The target was a sulfurtransferase of the TusA family from Acetobacteraceae. Its binding site was a mostly helical surface with a short stretch of loop, where hydrophobic side chains lay among charged and polar ones.

Target sequence: MLKSMSDQPDQQLDIRSETCPMTFVRTRLKLDRMAKGELLEVLYAGEEPARNLPKTATEQGHAVILHEEGRLIIRKG

The binder was a nanobody, which started as: DVQLVESGGGLVQPGGSLRLSCAASGRTFSIVFMGWFRQAPGKEREFIGAIDWDGTTTYYALSEYGRFTISRDNSKNTLYLQMNSLRPEDTAVYYCAAIDLIDEETEELKMYWGQGTLVTVSS

A model of the two together, with the target as the first chain:
């Protein structure tokens, strides 16, 4: 895969079957328990998580490294 | 065992405002989020918004932008929903919900619900 080094996340979270607010809650809880610099891959479904997860992660001091349809990689800040 | 009690519902005229409260009691120290939902007659329960435990991040359903405000009093474990510019379509039973982290190692969550408070918007 072309993004192998940046796509080797330390933690993975699949929330494709979740609806709000569980999409936000599970992502926030996973990030809270991660060490600074670790990468979290999030698999999600729907327009709402696509818009809100990057926003809330950024507001909480994390970095969105990759955002494709249905997939985020977030670096713990 | 978390218990949630909503209050503040009632009859209000269109264009009016109403503030709902939700008091949490019991084992509240592991609650990580609190939020509001509503259910209108004949419809599915709809998420309104939520706030994290420390009260710094609010999260709203896209459809409710601008009219509703969620806030929290951490010292009282009380969640608020301020509703402005109310319309007849806001008529619903409003539910408070809390999300409890019941096992930190497994990240197991449990959702608690209040019994609801009725808001009727009508002339």
């Amino acid at each position: 895969m072309l993004k192998s080094m940046s796509d080797q996340p330390d933690q993975q979270l699949d929330i494709r079957s979740e609806t709000c607010p569980m999409t936000f809650v599970r992502t926030r809880l996973k990030l809270d328990r991660m060490a600074k610099g670790e990468l979290l891959e999030v698999l999600y479904a729907g327009e709402e998580p696509a818009r809100n997860l990057p926003k809330t992660a950024t507001e909480q001091g994390h970095a969105v490294i990759l955002h494709e349809e249905g997939r985020l990689i977030i670096r713990k800040g | 065992d978390v218990q949630l009690v909503e209050s503040g519902g009632g009859l209000v005229q269109p264009g009016g405002s109403l503030r709902l409260s939700c008091a949490a009691s019991g084992r509240t120290f592991s609650i990580v989020f609190m939020g509001w939902f509503r259910q209108a007659p004949g419809k599915e329960r709809e998420f309104i918004g939520a706030i994290d435990w420390d009260g710094t991040t609010t999260y709203y359903a896209l459809s409710e932008y601008g009219r509703f405000t969620i806030s929290r009093d951490n010292s009282k474990n009380t969640l608020y929903l301020q509703m402005n510019s109310l319309r007849p379509e806001d008529t619903a039973v409003y539910y408070c919900a809390a999300i409890d982290l019941i096992d930190e190692e497994t990240e197991e969550l449990k959702m608690y619900w209040g019994q609801g408070t009725l808001v009727t918007v009508s002339s």

Numbering runs sequentially along each chain and follows no antibody scheme. At the start, binder Phe33 in CDR1 lay against target Phe24 and Val25. In CDR2, binder Thr57 and Tyr59 also met target Phe24, while binder Asp52 paired with target Arg28. CDR3 covered target Met22 and its neighbours, and framework residues Phe37 and Phe47 rested on target Pro21.

All structures and outcomes here were predicted by computation, not measured. Each round mutated the parent sequence, the best binder so far, and its mutations were carried forward only if the variant ranked higher.

Round 1 combined Thr56→Ser in CDR2 with Glu104→Arg and Glu107→Gly in CDR3. Thr56 had no stable contact, while Glu104 made a backbone hydrogen bond to target Arg33 and Glu107 formed a salt bridge with it. Predicted binding was unchanged. Ser56 stayed free, Arg104 kept the backbone bond, and Gly107 only grazed target Arg26, suggesting that the salt bridge mattered little.

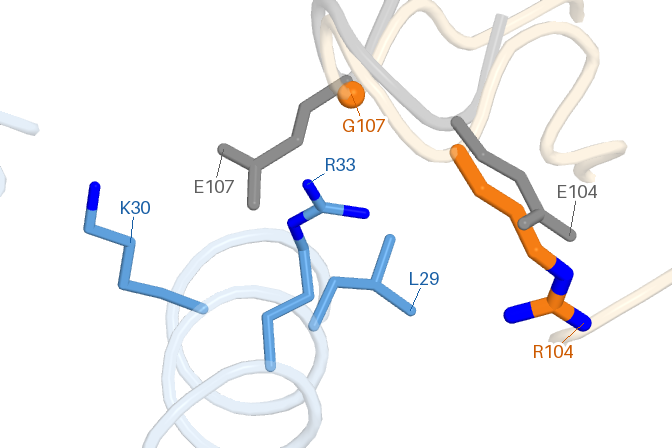
Glu107→Gly and Glu104→Arg, with old side chains in gray, new ones in orange, and target Leu29, Lys30 and Arg33 in blue. Dashes in these pictures mark polar contacts in a single prediction; only those that persist from model to model count as bonds in the text.

Round 2 repeated Thr56→Ser and Glu104→Arg, now with Ile31→Arg in CDR1, where the isoleucine had no regular partner. This set was predicted to strengthen binding and became the parent sequence. Arg31 formed a salt bridge with target Asp32, Ser56 brushed target Arg28, and Arg104 kept its backbone bond. Binder Trp53 also settled against target Arg28 and Leu29. Comparison with round 1 pointed to the new charge pair, without strictly isolating it.

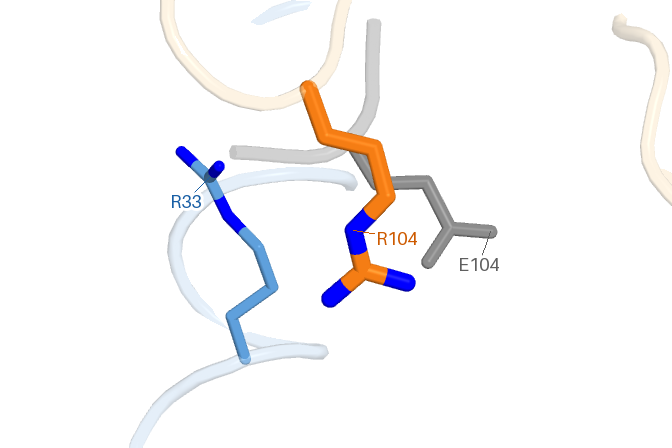
Glu104→Arg beside target Arg33.

Round 3 introduced Asp54→Lys in CDR2 with Ile99→Leu and Met111→Leu in CDR3. Asp54 had paired with target Arg28, Ile99 had covered target Met22 and Val25, and Met111 had just reached that methionine. The variant ranked lower. Lys54 and Leu111 made no lasting contact, and Leu99 retained only target Val25. Either a positive charge near the arginine or poorer coverage of the methionine could have been responsible.

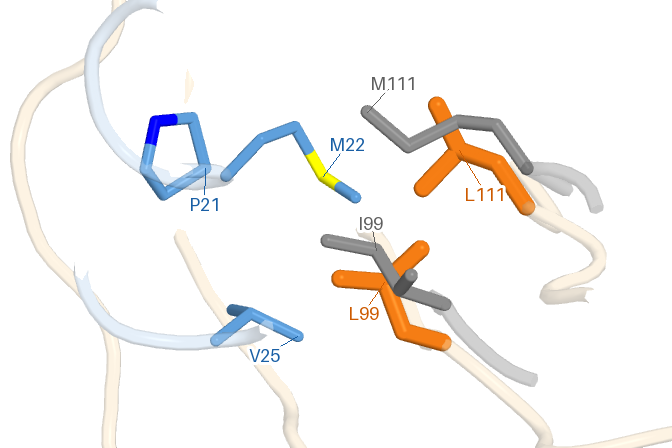
Ile99→Leu and Met111→Leu with target Pro21, Met22 and Val25.

In round 4, the mutations were Tyr59→Asn in CDR2 and Leu109→Tyr in CDR3. Tyr59 had touched target Cys20, Phe24, Glu48 and Asn52 and hydrogen-bonded to target Thr23; Leu109 had lain against target Met22, Val25 and Arg26. The pair was predicted to destabilize the complex. Asn59 reached only target Phe24 and Asn52, hydrogen-bonding to the latter, and Tyr109 kept only target Met22. Lost packing at either position was a plausible cause.

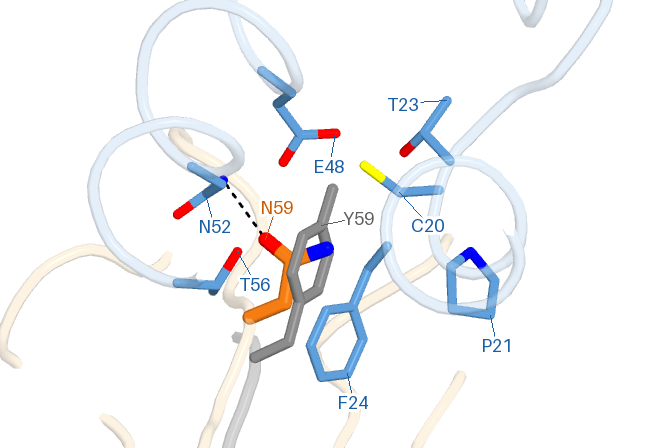
Tyr59→Asn among target residues including Thr23, Phe24, Glu48 and Asn52.

Round 5 made Asp100→Val and Asp103→Asn, at CDR3 positions that did not steadily touch the target. Predicted binding improved, and both mutations were carried forward. Neither new residue engaged the target, although binder Arg31 now leaned on target Leu29. The contacts did not readily explain the gain; removing negative charge may have affected the loop indirectly.

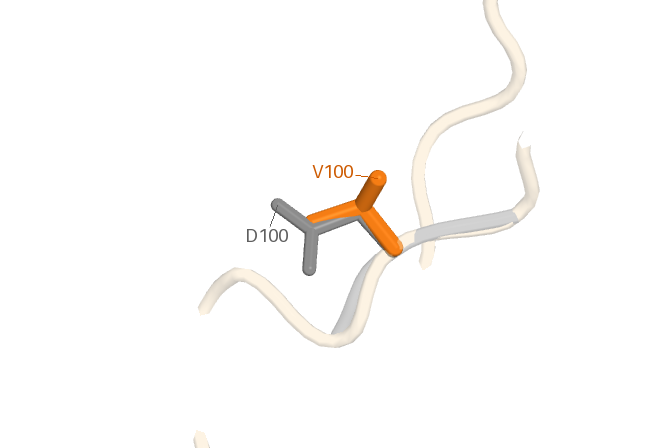
Asp100→Val, with no target residue near enough to be drawn.

Round 6 changed residues surrounding target Phe24 through Phe33→Leu, Thr57→Met and Tyr59→Leu. Phe33 had also covered target Val25, Arg28 and Leu29. Thr57 had hydrogen-bonded to target Gln60, and Tyr59 to target Thr23 and Glu48. The combination was expected to hurt. Leu33 gained target Pro21 but lost target Arg28 and Leu29, while Met57 and Leu59 lacked the hydroxyls for those hydrogen bonds. Any of these losses could have contributed.

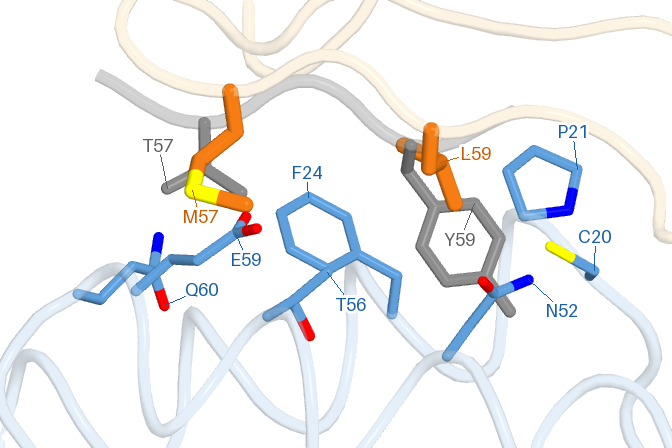
Tyr59→Leu and Thr57→Met with target residues including Phe24, Thr56 and Gln60.

Round 7 tested Asp52→Ile alone. This CDR2 aspartate had touched target Phe24, formed a salt bridge with target Arg28 and hydrogen-bonded to target Gln60. Predicted binding was sharply reduced. Isoleucine preserved the contact with the aromatic ring but neither polar interaction, so the carboxylate appeared to be what made this position valuable.

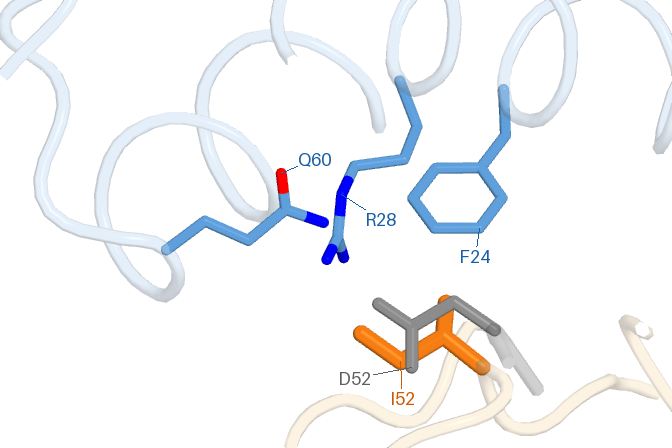
Asp52→Ile with target Phe24, Arg28 and Gln60.

Round 8 took Glu107→Gly by itself. In the current parent sequence, Glu107 had salt bridges to target Lys30 and Arg33 and a backbone hydrogen bond to target Arg26. The variant ranked about level and was not kept. Glycine retained just the backbone bond. Salt bridges exposed to water often contribute little, which may have been the case here.

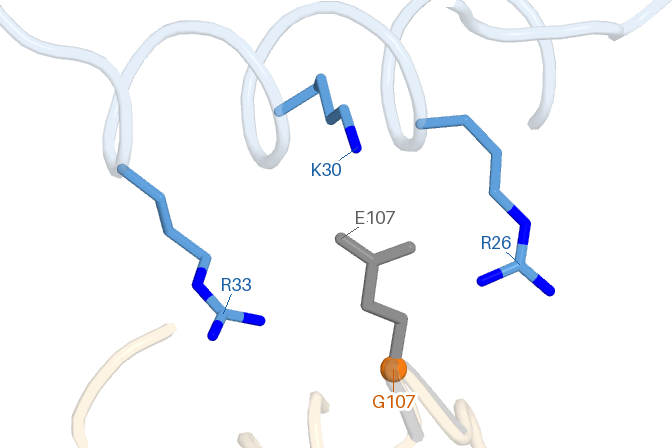
Glu107→Gly with target Arg26, Lys30 and Arg33.

Round 9 paired Arg31→Tyr with Ile99→Pro. Arg31 had engaged target Leu29 and Asp32, and Ile99 had rested on target Met22 and Val25. Together they were predicted to weaken binding greatly. Tyr31 had no stable partner, whereas Pro99 still met the same residues as isoleucine. The missing salt bridge was a likely cost, though proline might also have distorted CDR3.

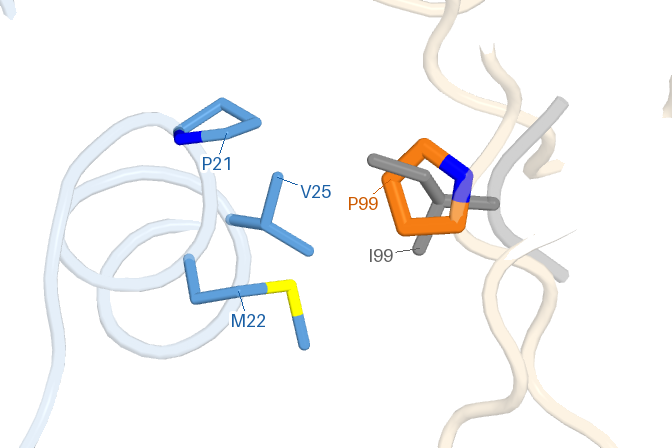
Ile99→Pro with target Pro21, Met22 and Val25.

Round 10 removed a methyl group in CDR2 through Thr57→Ser. The threonine had touched target Phe24, Thr56 and Gln60, with a hydrogen bond to the last. The mutation was predicted to stabilize the complex substantially and joined the parent sequence. Ser57 kept that bond and contacted target Glu59 instead of target Phe24. Binder Ala50 now met that phenylalanine, and binder Thr58 hydrogen-bonded to target Lys55. The smaller side chain probably let this stretch of CDR2 sit more snugly against the helix.

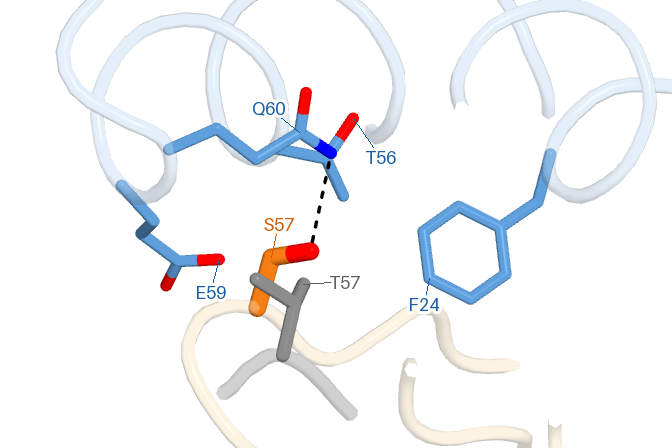
Thr57→Ser with target Phe24, Thr56, Glu59 and Gln60.

Round 11 tried Ser57→Tyr, replacing the serine that lay against target Thr56, Glu59 and Gln60. This variant ranked far lower. Tyrosine reached target Phe24 and hydrogen-bonded to target Glu59 in place of target Gln60, but binder Ala50 and Asp52 both lost contact with the phenylalanine. The bulky ring seemed to make its contacts at its neighbours' expense.

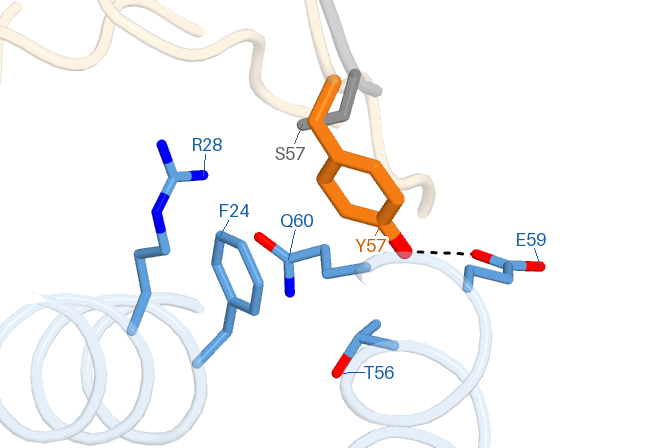
Ser57→Tyr, with the old binder laid onto the new pose, near target Phe24, Thr56, Glu59 and Gln60.

Round 12 combined Ile99→Met with Met111→Leu. Ile99 had touched target Pro21, Met22 and Val25, while Met111 had only skimmed target Met22. Predicted binding stayed about the same, and so the parent sequence stood. Met99 still covered target Met22 and Val25, and Leu111 made no contact that persisted. Methionine thus seemed an adequate substitute, and Met111→Leu an unlikely sole cause of the decline in round 3.

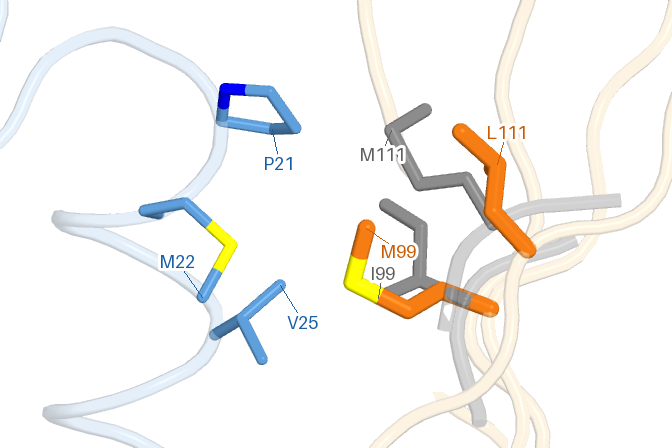
Ile99→Met and Met111→Leu with target Pro21, Met22 and Val25.

Round 13 brought together Phe33→Trp, Trp53→Glu and Tyr59→Glu. Phe33 had covered target Phe24, Val25, Arg28 and Leu29, and Trp53 had met target Arg28, Leu29 and Asp32. Tyr59 had spanned target Thr23, Phe24, Glu48, Asn52, Leu53 and Thr56. The set was expected to hurt severely. Glu53 paired with target Arg28, but neither it nor Trp33 reached target Leu29. Glu59 of the binder lacked the tyrosine's hydrogen bonds, and binder Arg31 lost its salt bridge. The new charge pair apparently could not offset these combined losses.

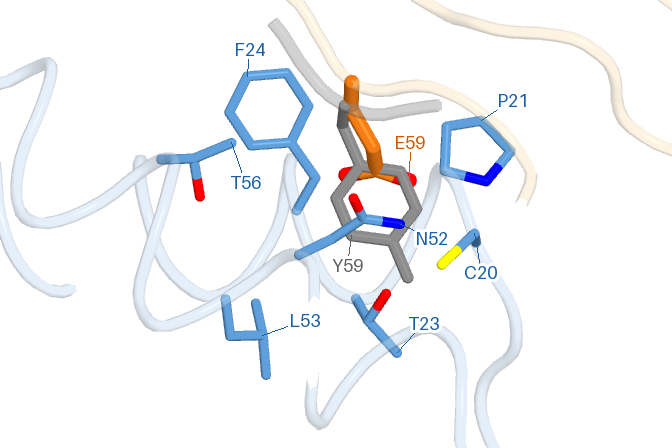
Tyr59→Glu among target residues including Thr23, Phe24, Asn52 and Leu53.

Round 14 made Ser57→Asp, Ile102→Leu and Asn103→Asp. Ser57 had hydrogen-bonded to target Gln60, while the two CDR3 residues had no consistent partners. Predicted binding fell steeply. Asp57 lost that bond and sat close to the like charge of target Glu59, and the CDR3 replacements remained out of contact. Repulsion was a reasonable explanation, although the round did not isolate it.

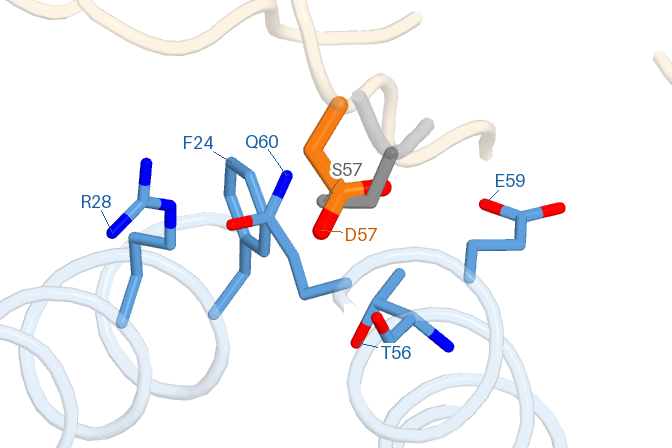
Ser57→Asp with target Phe24, Arg28, Thr56, Glu59 and Gln60.

In round 15, Ala50→Tyr replaced a CDR2 alanine that rested on target Phe24. The mutation was predicted to destabilize the complex strongly. Tyrosine touched target Pro21 as well as the phenylalanine, but binder Ile99 lost that proline and binder Tyr59 lost its hydrogen bond to target Glu48. There was probably too little room for a ring without disturbing the surrounding fit.

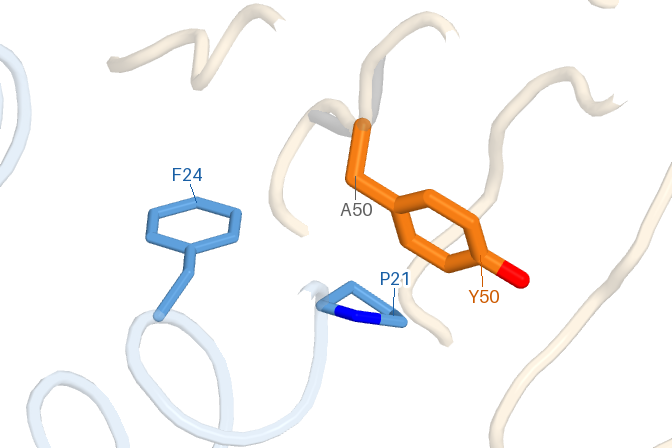
Ala50→Tyr with target Pro21 and Phe24.

Round 16 tested Ser56→Arg, at a CDR2 position in only glancing contact with target Arg28, Glu59 and Gln60. It was expected neither to help nor to hurt, and was not retained. Arginine lay against target Gln60 and hydrogen-bonded to its backbone. The cost of ordering a long, flexible side chain may have cancelled any benefit.

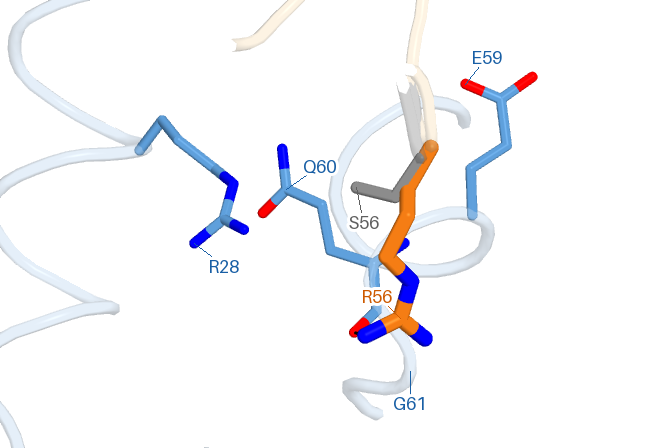
Ser56→Arg with target Arg28, Glu59, Gln60 and Gly61.

Round 17 reversed a CDR3 charge with Lys110→Glu, where the lysine had no lasting hold on the target. Predicted binding was essentially unchanged, leaving the parent sequence in place. Glutamate found no partner either, consistent with a position outside the interface.

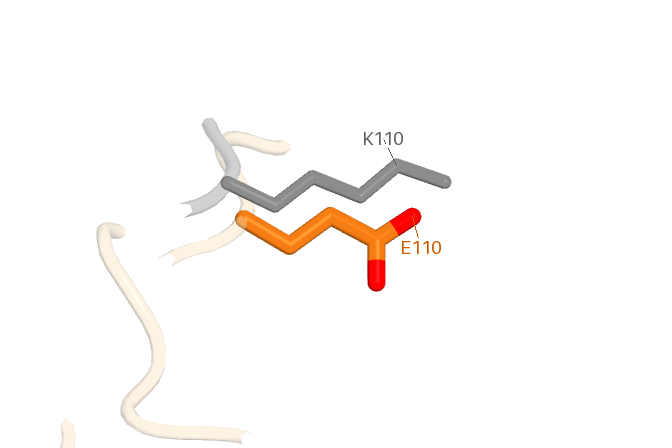
Lys110→Glu, with no target residue close enough to show.

Round 18 combined the reversions Arg31→Ile and Ser57→Thr with Ile102→Glu. Arg31 had engaged target Leu29 and Asp32, Ser57 had met target Thr56, Glu59 and Gln60, and Ile102 had been free. The variant ranked much lower. Ile31 and Glu102 had no stable contacts, Thr57 touched only target Thr56, and binder Ala50 and Asp52 came away from target Phe24. This fitted rounds 2 and 10, though each mutation's share was unknown.

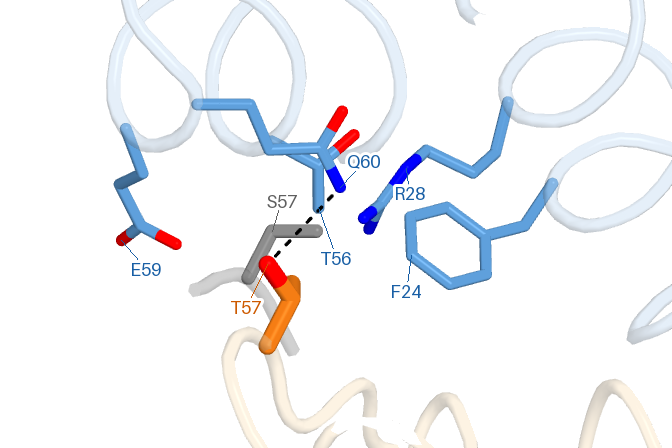
Ser57→Thr with target Phe24, Arg28, Thr56, Glu59 and Gln60.

Round 19 made Asp54→Ser, replacing a CDR2 aspartate that formed a salt bridge with target Arg28. The variant ranked alongside the parent sequence and was not adopted. Serine only brushed the arginine, which suggested that this bridge was dispensable while binder Asp52 remained. Its loss alone therefore probably did not explain round 3.

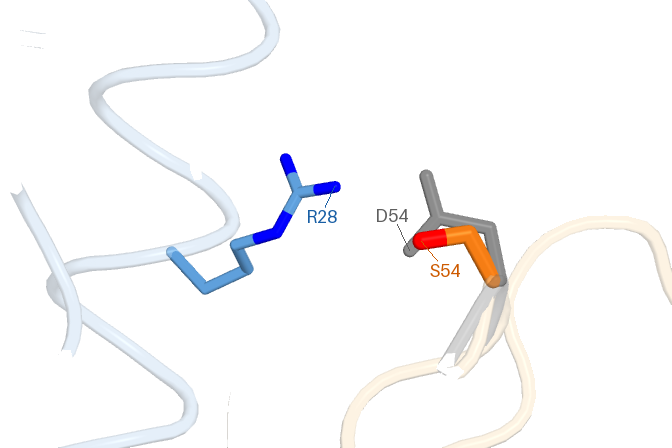
Asp54→Ser beside target Arg28.

The best design overall came from round 10 and carried Ile31→Arg, Thr56→Ser, Thr57→Ser, Asp100→Val, Asp103→Asn and Glu104→Arg. It ranked far higher than the starting nanobody, and its interface was predicted with confidence.

Final sequence: DVQLVESGGGLVQPGGSLRLSCAASGRTFSRVFMGWFRQAPGKEREFIGAIDWDGSSTYYALSEYGRFTISRDNSKNTLYLQMNSLRPEDTAVYYCAAIVLINRETEELKMYWGQGTLVTVSS

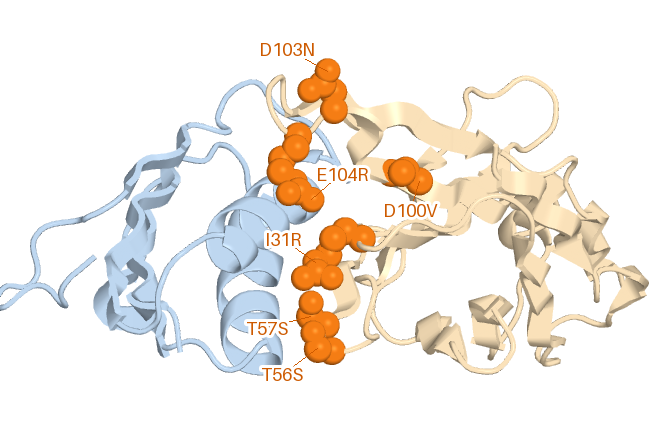
The whole final complex, with the target in pale blue, the binder in pale orange and side chains that differ from the start as orange spheres.

Taken together, the predictions favored a binder that covered target Pro21, Met22, Phe24, Val25 and Leu29 with aromatic and aliphatic side chains. Binder Phe33, Trp53, Tyr59, Ile99 and Leu109 supplied this cover, along with the untested framework residues Phe37 and Phe47, and Tyr59 added hydrogen bonds. The evidence came from combined mutations: variants altering binder positions 33, 53, 59 or 109 ranked lower, while methionine appeared acceptable at 99.

Around that patch, the predictions favored aspartate at binder position 52 facing target Arg28 and, less directly, arginine at 31 facing target Asp32. They also favored small residues in CDR2, with alanine at 50 against target Phe24 and serine at 57 hydrogen-bonded to target Gln60. Neutral residues at binder positions 100 and 103 were preferred as a pair, for unclear reasons.

The changes to avoid, by these predictions, were added bulk at binder position 50 or 57, a hydrophobic replacement at 52, and probably an acid at 57 beside target Glu59. Removing the salt bridges of binder Asp54 or Glu107, or adding a hydrogen bond at 56, made little difference to predicted binding, so the worth of a polar contact appeared to depend on where it sat.